The target is the chaperone protein DnaK from Bacillales, possibly a single domain of it.

Target sequence: MKDKVVALIDLGSNSIRLALYIIDPAGNFEEIKKAKVATRLMNHLSGNGHLSKEGIQLIINTLKQFQQVIDSFNVSEVIGFATEVIRKAVNQEGILSIIKKQTSYSFSVLSEYEEAYYGYLGVIDSITMEDGIIIDIGGGSTEVTLFRERKFVQYHSFSFGAVSLNAKFTSTNQVSSMQVNKLRSFLSSNFRSVSWLTDVKHPVIGIGGTARNLGKIYQAKYNSKQHEMKVEEIKSIARDLSLLSLNERTKIEGLSKKRKDIILPGIETIATLTEVVQAPYFIFSKRTIRDGILLGRERGG

Starting minibinder sequence: MKLKDVTEEEFEELVEKIREVLEEGEDMAEFPKDIDLAEVMKLVDFLEEKLGLPIEFEAEANLKGKGSLIKLYII

Predicted complex (target, then binder):
């Protein structure tokens, strides 16, 4: 039996992502290629929830680019999934129909539960920890998941993410202390509105680009290979970033330059959650919702 | 631009131009031509090998059917 190559396409709020996985006959998998295209679909979703014709065209253009890549790898299967922007779109059915017609790709629109569950599945496979809170900060939504005794218990999806928080609170070249305080108050109020988050005293595990980039900044700043960090260290990093202009942030070692604007509200989200939870520490994980989806399909199939 | 239409010498010049941009304190290089994403991925693989540095990229979508800008990042 031969290895197979599977493509996953993620229709996200800020970027559309392609990941190619090689899967051996035993079901072990490895990401062998990835691509990311900034479409900023969140900016094309109206207040009424209608995704514009321009937004749809950006999706189609991106998927046709991915098709060229996919065709060069002799892929066995293409798995498409969509999250918040498509989930919220009132014209969702029309969008998916146009995509299918013009690309032949089918997309599953993940519920908020499925998004949290696949995030959990990806994480739990990689850790031995019994209890925890998983946070996944997207562009327009943030999912928090409680697990205990390694079992999925509760989730909550917030209607904010790093992109939308930046647009609302930190969109200036230099942020003021007032802007940061308003952001923190908003985050704290939202997290405290979820009864099972306050003082639960579990570790927090971050997944997604924000958490990974915090991890890289931390490792560079403290000359460390650790994935675990103290709450005070996260706050220190957030403070340092808040004192810098966008251009100055690009000089921070470990910072992904493409996240120079959204990294601050992203890290503030993590810092505020760890505070509300009274978390003993924070860990970033390299696992993604895509890993969880693949794990669910390969072990369930 | 298509990579198959570029001589090895032209490719080396492109690599050196990118190195110079990144060494001047820029985290990215921009390409004024629309190119296929598959070609960008091959270019990134080559740049990582040639420069010995981990490189990420992000393409920007546009309404004309291809990315208008390719941004490269050294981590």

All structures and outcomes here are computed predictions, not measurements.

## Design 1: L37

What does L37→I do, given that this binder helix leucine rests against target A35, Q65, F66 and V69?

The swap is predicted to be neutral, so the starting sequence remains the baseline, the best design so far. Isoleucine keeps the Q65 and F66 contacts and a backbone hydrogen bond to Q65, which apparently suffices.

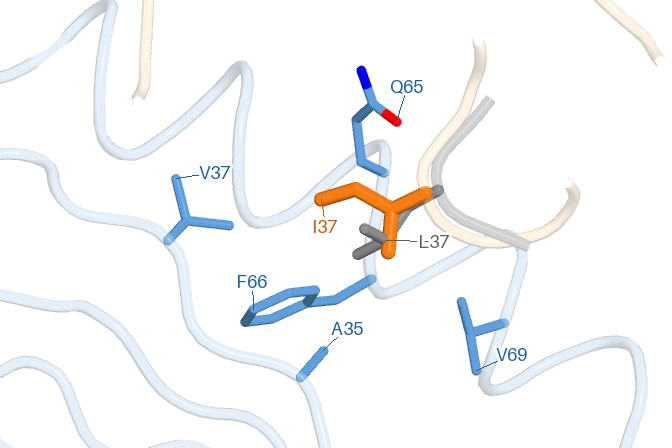
L37→I beside target A35, Q65, F66 and V69, with the old side chain gray, the new one orange and target residues blue. Dashes in these pictures mark polar contacts in a single prediction; the text goes by what most predictions agree on, which may be fewer bonds.

## Design 2: L37, A38, E60

How do L37→M, A38→H and E60→D fare together? Binder L37 sits in the same patch, binder A38 grazes target V69, and E60 forms a salt bridge with target R40.

The design ranks far worse and is dropped. It cannot be placed reliably on the target, so contacts offer no explanation.

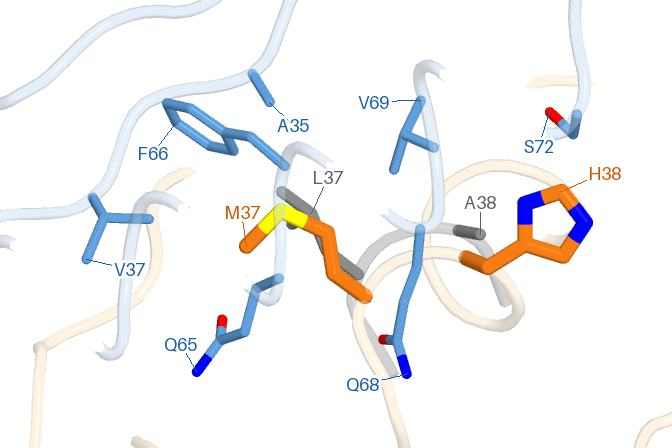
L37→M and A38→H near target Q65, F66, V69 and S72.

## Design 3: M41

What about M41→Y, where the binder's methionine lies against target K33 and V69?

Predicted affinity rises sharply, and this becomes the baseline. Tyrosine keeps both contacts and adds a hydrogen bond to the backbone of target K34. That bond may outweigh the loss of binder D45's salt bridge to K33.

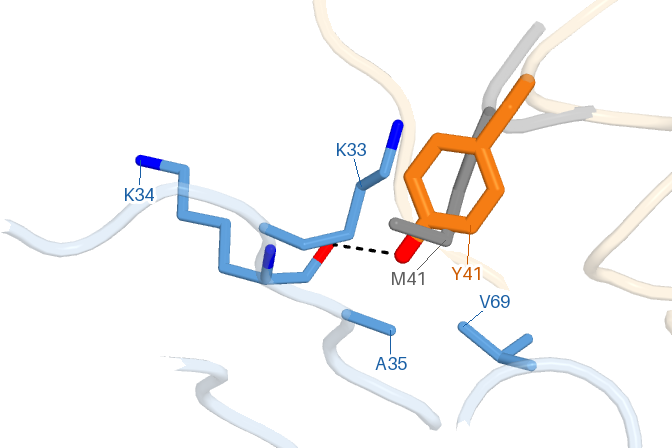
M41→Y beside target K33, K34, A35 and V69.

## Design 4: E26, F57, E60

What follows from E26→R, F57→Y and E60→A? Binder E26 and F57 brush target K257 and K34 respectively, while E60 pairs with target R40.

The set is predicted to be strongly deleterious and is discarded. No dependable pose emerges. Alanine cannot form a salt bridge, but the other swaps may also contribute.

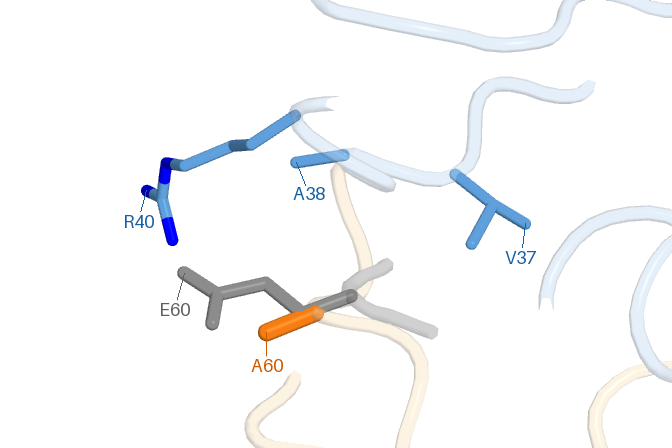
E60→A near target V37, A38 and R40.

## Design 5: E48

What happens with E48→Q, at a binder helix position with no stable target contact?

Predicted affinity falls steeply, and E48 stays. Glutamine makes no stable contact either, so the contacts leave this loss unexplained.

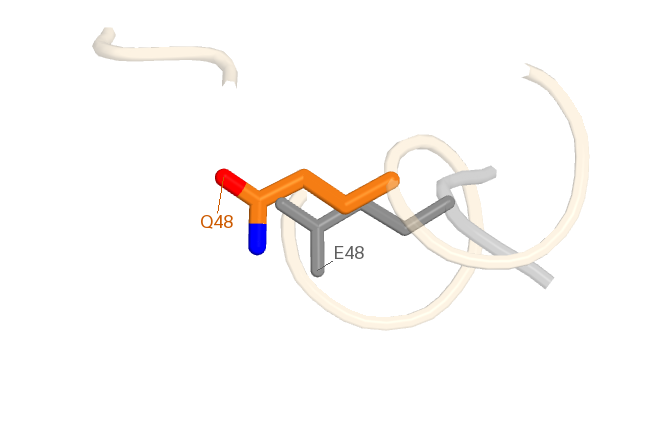
E48→Q, with no target residue close enough to draw.

## Design 6: E58, G65, Y73

How does the binder respond to E58→L, G65→A and Y73→F in its strands? E58 forms salt bridges with target K36 and K258, G65 skims target N61, and Y73 leans on K258.

It ranks far below the baseline, which stands. The pose is uncertain, though replacing an acid between two lysines with a hydrocarbon is one plausible cost.

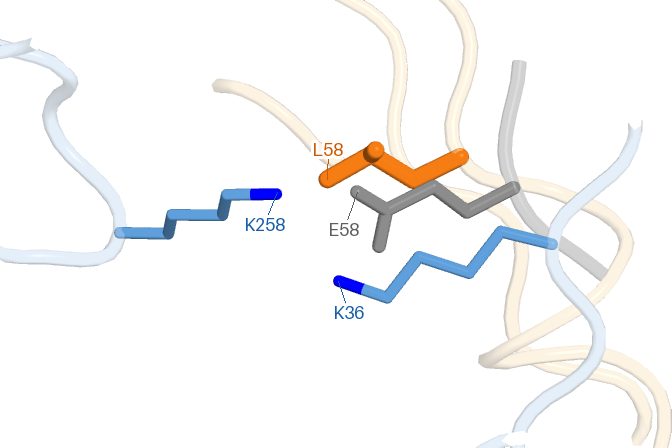
E58→L, overlaid on the earlier pose, beside target K36 and K258.

## Design 7: Y41

What does Y41→I do, where the binder's tyrosine touches target K33 and V69 and hydrogen-bonds to the K34 backbone?

Predicted affinity decreases greatly, so tyrosine is kept. Isoleucine still meets K33 and V69, and binder D45 regains its salt bridge, but the bond to K34 disappears. That probably contributes, along with the lost links from binder L37's backbone to target Q65 and from binder E58 to target K258.

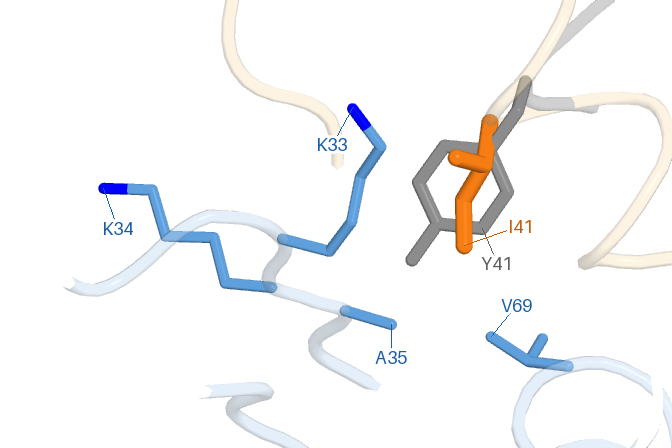
Y41→I beside target K33, K34, A35 and V69.

## Design 8: E58, E60

What if E58→I and E60→R replace the binder glutamates that pair with target K36, K258 and R40?

The design ranks far worse and is set aside. Its placement is unreliable, but the chemistry suggests a cause: both acids are gone, and the new arginine could repel R40.

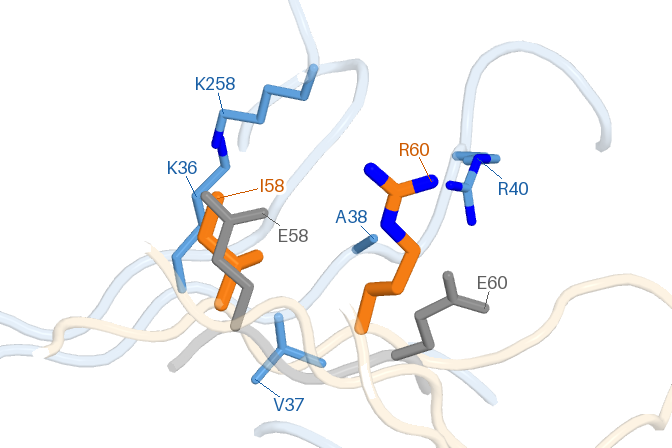
E58→I and E60→R, overlaid on the earlier pose, near target K36, R40 and K258.

## Design 9: E26, D27, G67

Where do E26→Q, D27→V and G67→V lead? In a binder loop, E26 grazes target K257 and D27 rests against it, while strand residue G67 just reaches target Q65.

Predicted affinity drops heavily, and none is kept. The complex has no trustworthy pose. Lost negative charge near K257 or crowding at the former glycine could be responsible.

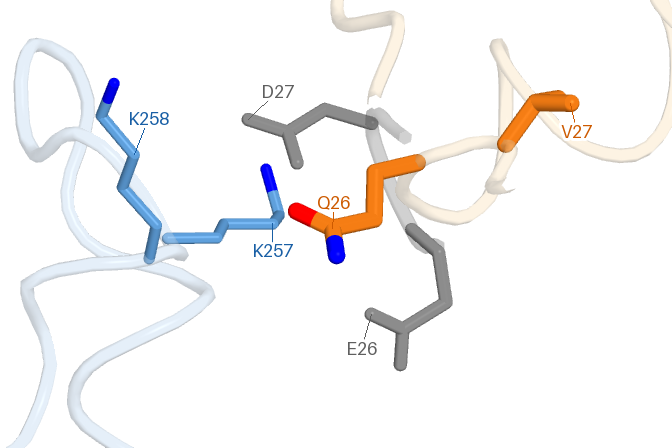
E26→Q and D27→V, overlaid on the earlier pose, near target K257 and K258.

## Design 10: E60

What does E60→I do alone, at the binder's salt bridge to target R40?

It is predicted to be strongly deleterious, and E60 stays. Isoleucine only brushes target V37, A38 and R40, and binder E58 also loses its salt bridges. New hydrogen bonds from binder S68 to target Q65 apparently cannot replace this charge pairing.

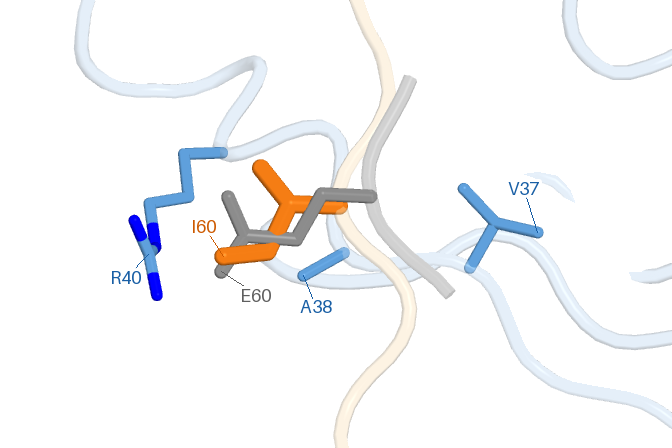
E60→I beside target V37, A38 and R40.

## Design 11: Y41, L63

How do Y41→V and L63→E combine? Binder Y41 engages target K33, K34 and V69, while loop residue L63 nestles against target E54, Q57 and L58.

The pair ranks far worse, leaving the baseline unchanged. Valine lacks the bond to K34, and glutamate finds no lasting contact, perhaps repelled by E54. Either swap could account for the loss.

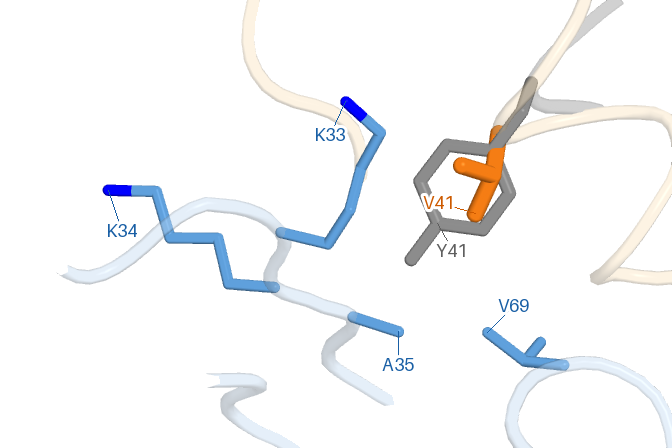
Y41→V near target K33, K34, A35 and V69.

## Design 12: E60, L63

What comes of E60→Q and L63→I, at the binder residues that respectively pair with target R40 and cover target E54, Q57 and L58?

Predicted affinity falls sharply, and both are dropped. No reliable pose is found. Glutamine's missing charge would fit the other results at position 60, though isoleucine's different branching may matter too.

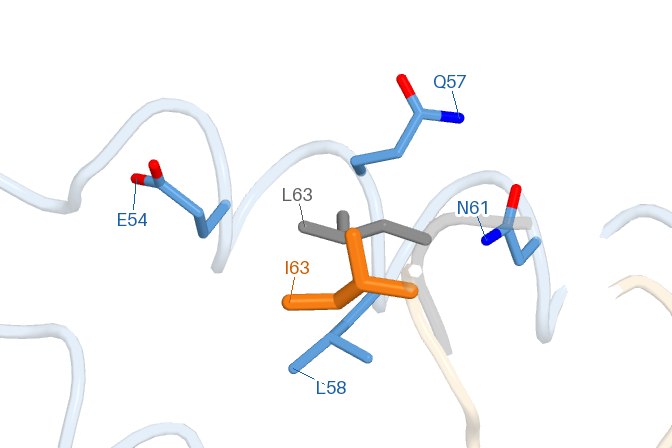
L63→I near target E54, Q57, L58 and N61.

## Design 13: K2, A38

What is the effect of K2→N and A38→L? Binder K2 has no stable target contact, and binder A38 scarcely reaches target V69.

The pair is predicted to be beneficial and becomes the baseline. Leucine settles against target V69 and S72, while N2 stays unengaged. The larger nonpolar side chain is a plausible reason, although neither swap is tested alone.

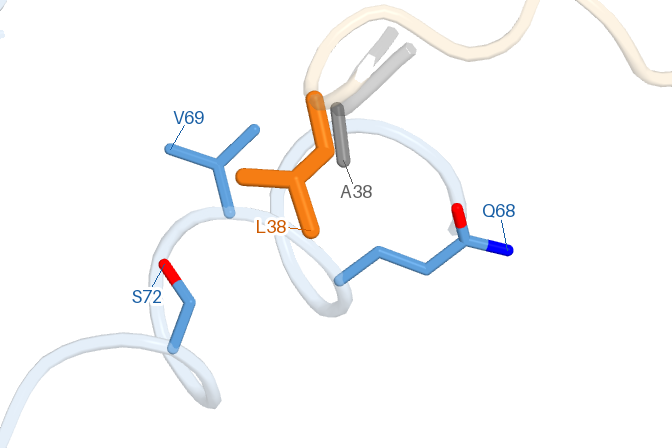
A38→L beside target Q68, V69 and S72.

## Design 14: L37, K42

How does L37→I fare alongside K42→M? Binder L37 now touches target Q65 and F66, while K42 has no consistent partner.

The design ranks about level with the baseline and is not adopted. Isoleucine holds Q65 and trades F66 for target V69, seemingly an even exchange. M42 finds no partner.

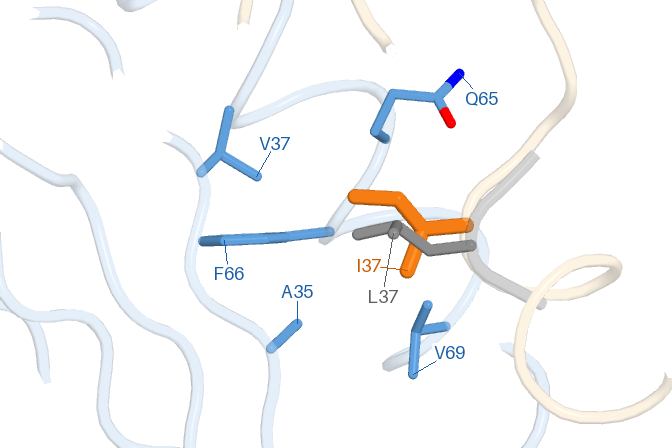
L37→I near target Q65, F66 and V69.

## Design 15: D36, L37, I75

What about D36→P, L37→I and I75→V? Binder D36 hydrogen-bonds to target Q65, L37 meets Q65 and F66, and I75 makes no lasting contact.

Predicted affinity is essentially unchanged, and the baseline stays. Proline only skims target Q65 and Q68, isoleucine adds target V69, and valine grazes target K216. Small gains may offset the lost hydrogen bond.

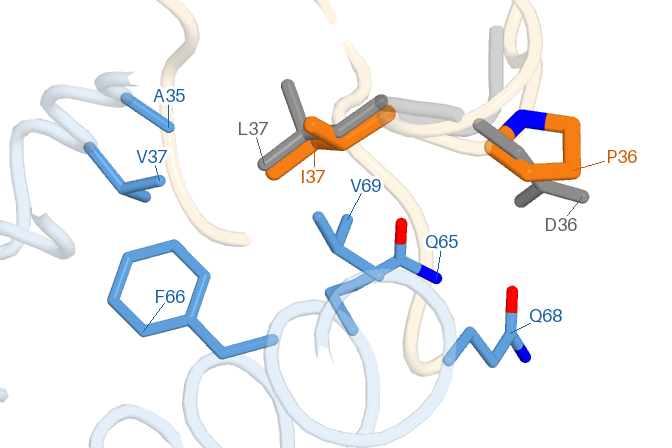
L37→I and D36→P near target Q65, F66, Q68 and V69.

## Design 16: L37, Y41, A61

What results from L37→I, Y41→V and A61→M? Binder L37 touches target Q65 and F66, and Y41 engages target K33, K34 and V69. Binder A61 meets target T39 and L58 and shares a backbone hydrogen bond with target A38.

Predicted affinity increases, and all three enter the baseline. Methionine spreads across target V37, L58, N61, T62 and Q65. I37 keeps leucine's contacts, while V41 loses the K34 bond as binder D45 again pairs with K33. Since L37→I is neutral alone and the other designs replacing Y41 rank far worse, methionine's reach is the likeliest source of the gain, though no design isolates it.

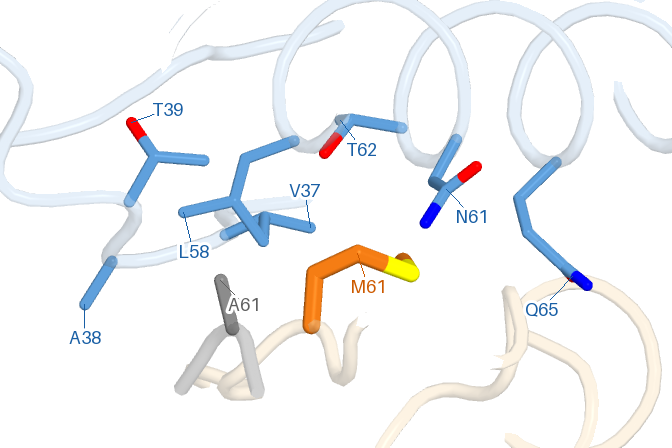
A61→M among target V37, L58, N61, T62 and Q65.

## Design 17: F57

What does F57→L do, where the binder's aromatic ring lies against target A35?

The design ranks far worse, so F57 stays. Leucine still touches A35, and binder Y73 gains contact with target K258, so the contacts do not explain the drop. The ring may fit better or support the binder's fold.

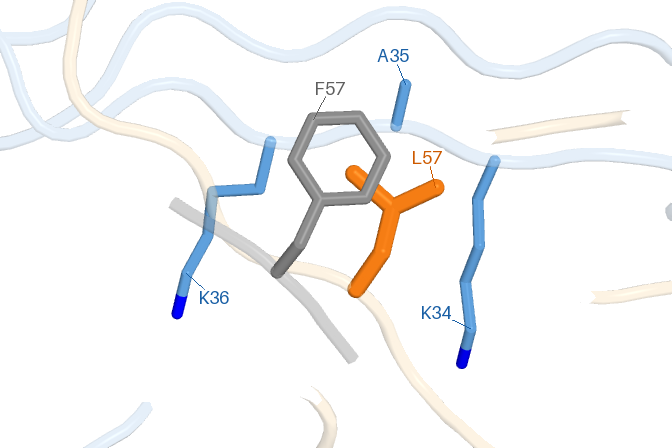
F57→L beside target K34, A35 and K36.

## What does this target want from a binder?

Design 16 is the best overall and ranks far better than the start, carrying K2→N, L37→I, A38→L, M41→V and A61→M.

Final sequence: MNLKDVTEEEFEELVEKIREVLEEGEDMAEFPKDIDILEVVKLVDFLEEKLGLPIEFEAEMNLKGKGSLIKLYII

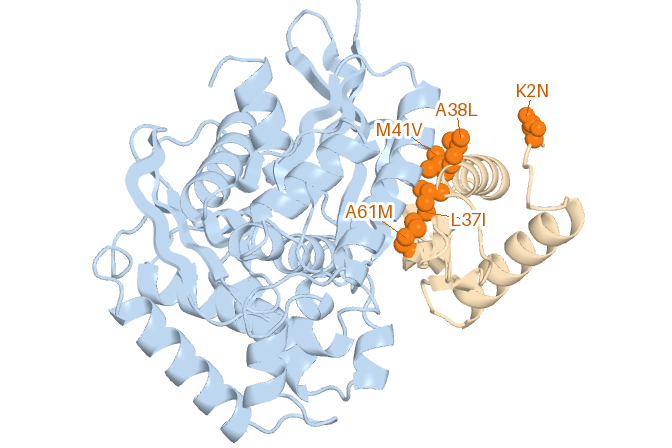
The final complex, with the target pale blue, the binder pale orange and side chains that differ from the start as orange spheres.

The predictions favor a binder strand that pairs through A59's backbone with target K36 and A38, while glutamates at 56, 58 and 60 face target K34, K36 and R40. They also favor nonpolar bulk against the target's helix: leucine or isoleucine at binder position 37 and, on evidence from combined swaps, leucine at 38 and 63 and methionine at 61.

Position 41 appears to depend on context. Tyrosine ranks best in single swaps, and valine comes out ahead only alongside I37 and M61.

The predictions argue against removing binder E60's charge, replacing F57 with leucine or turning E48 into glutamine, even though E48 makes no stable target contact. More tentatively, they disfavor nonpolar residues at 58 and an acid at 63.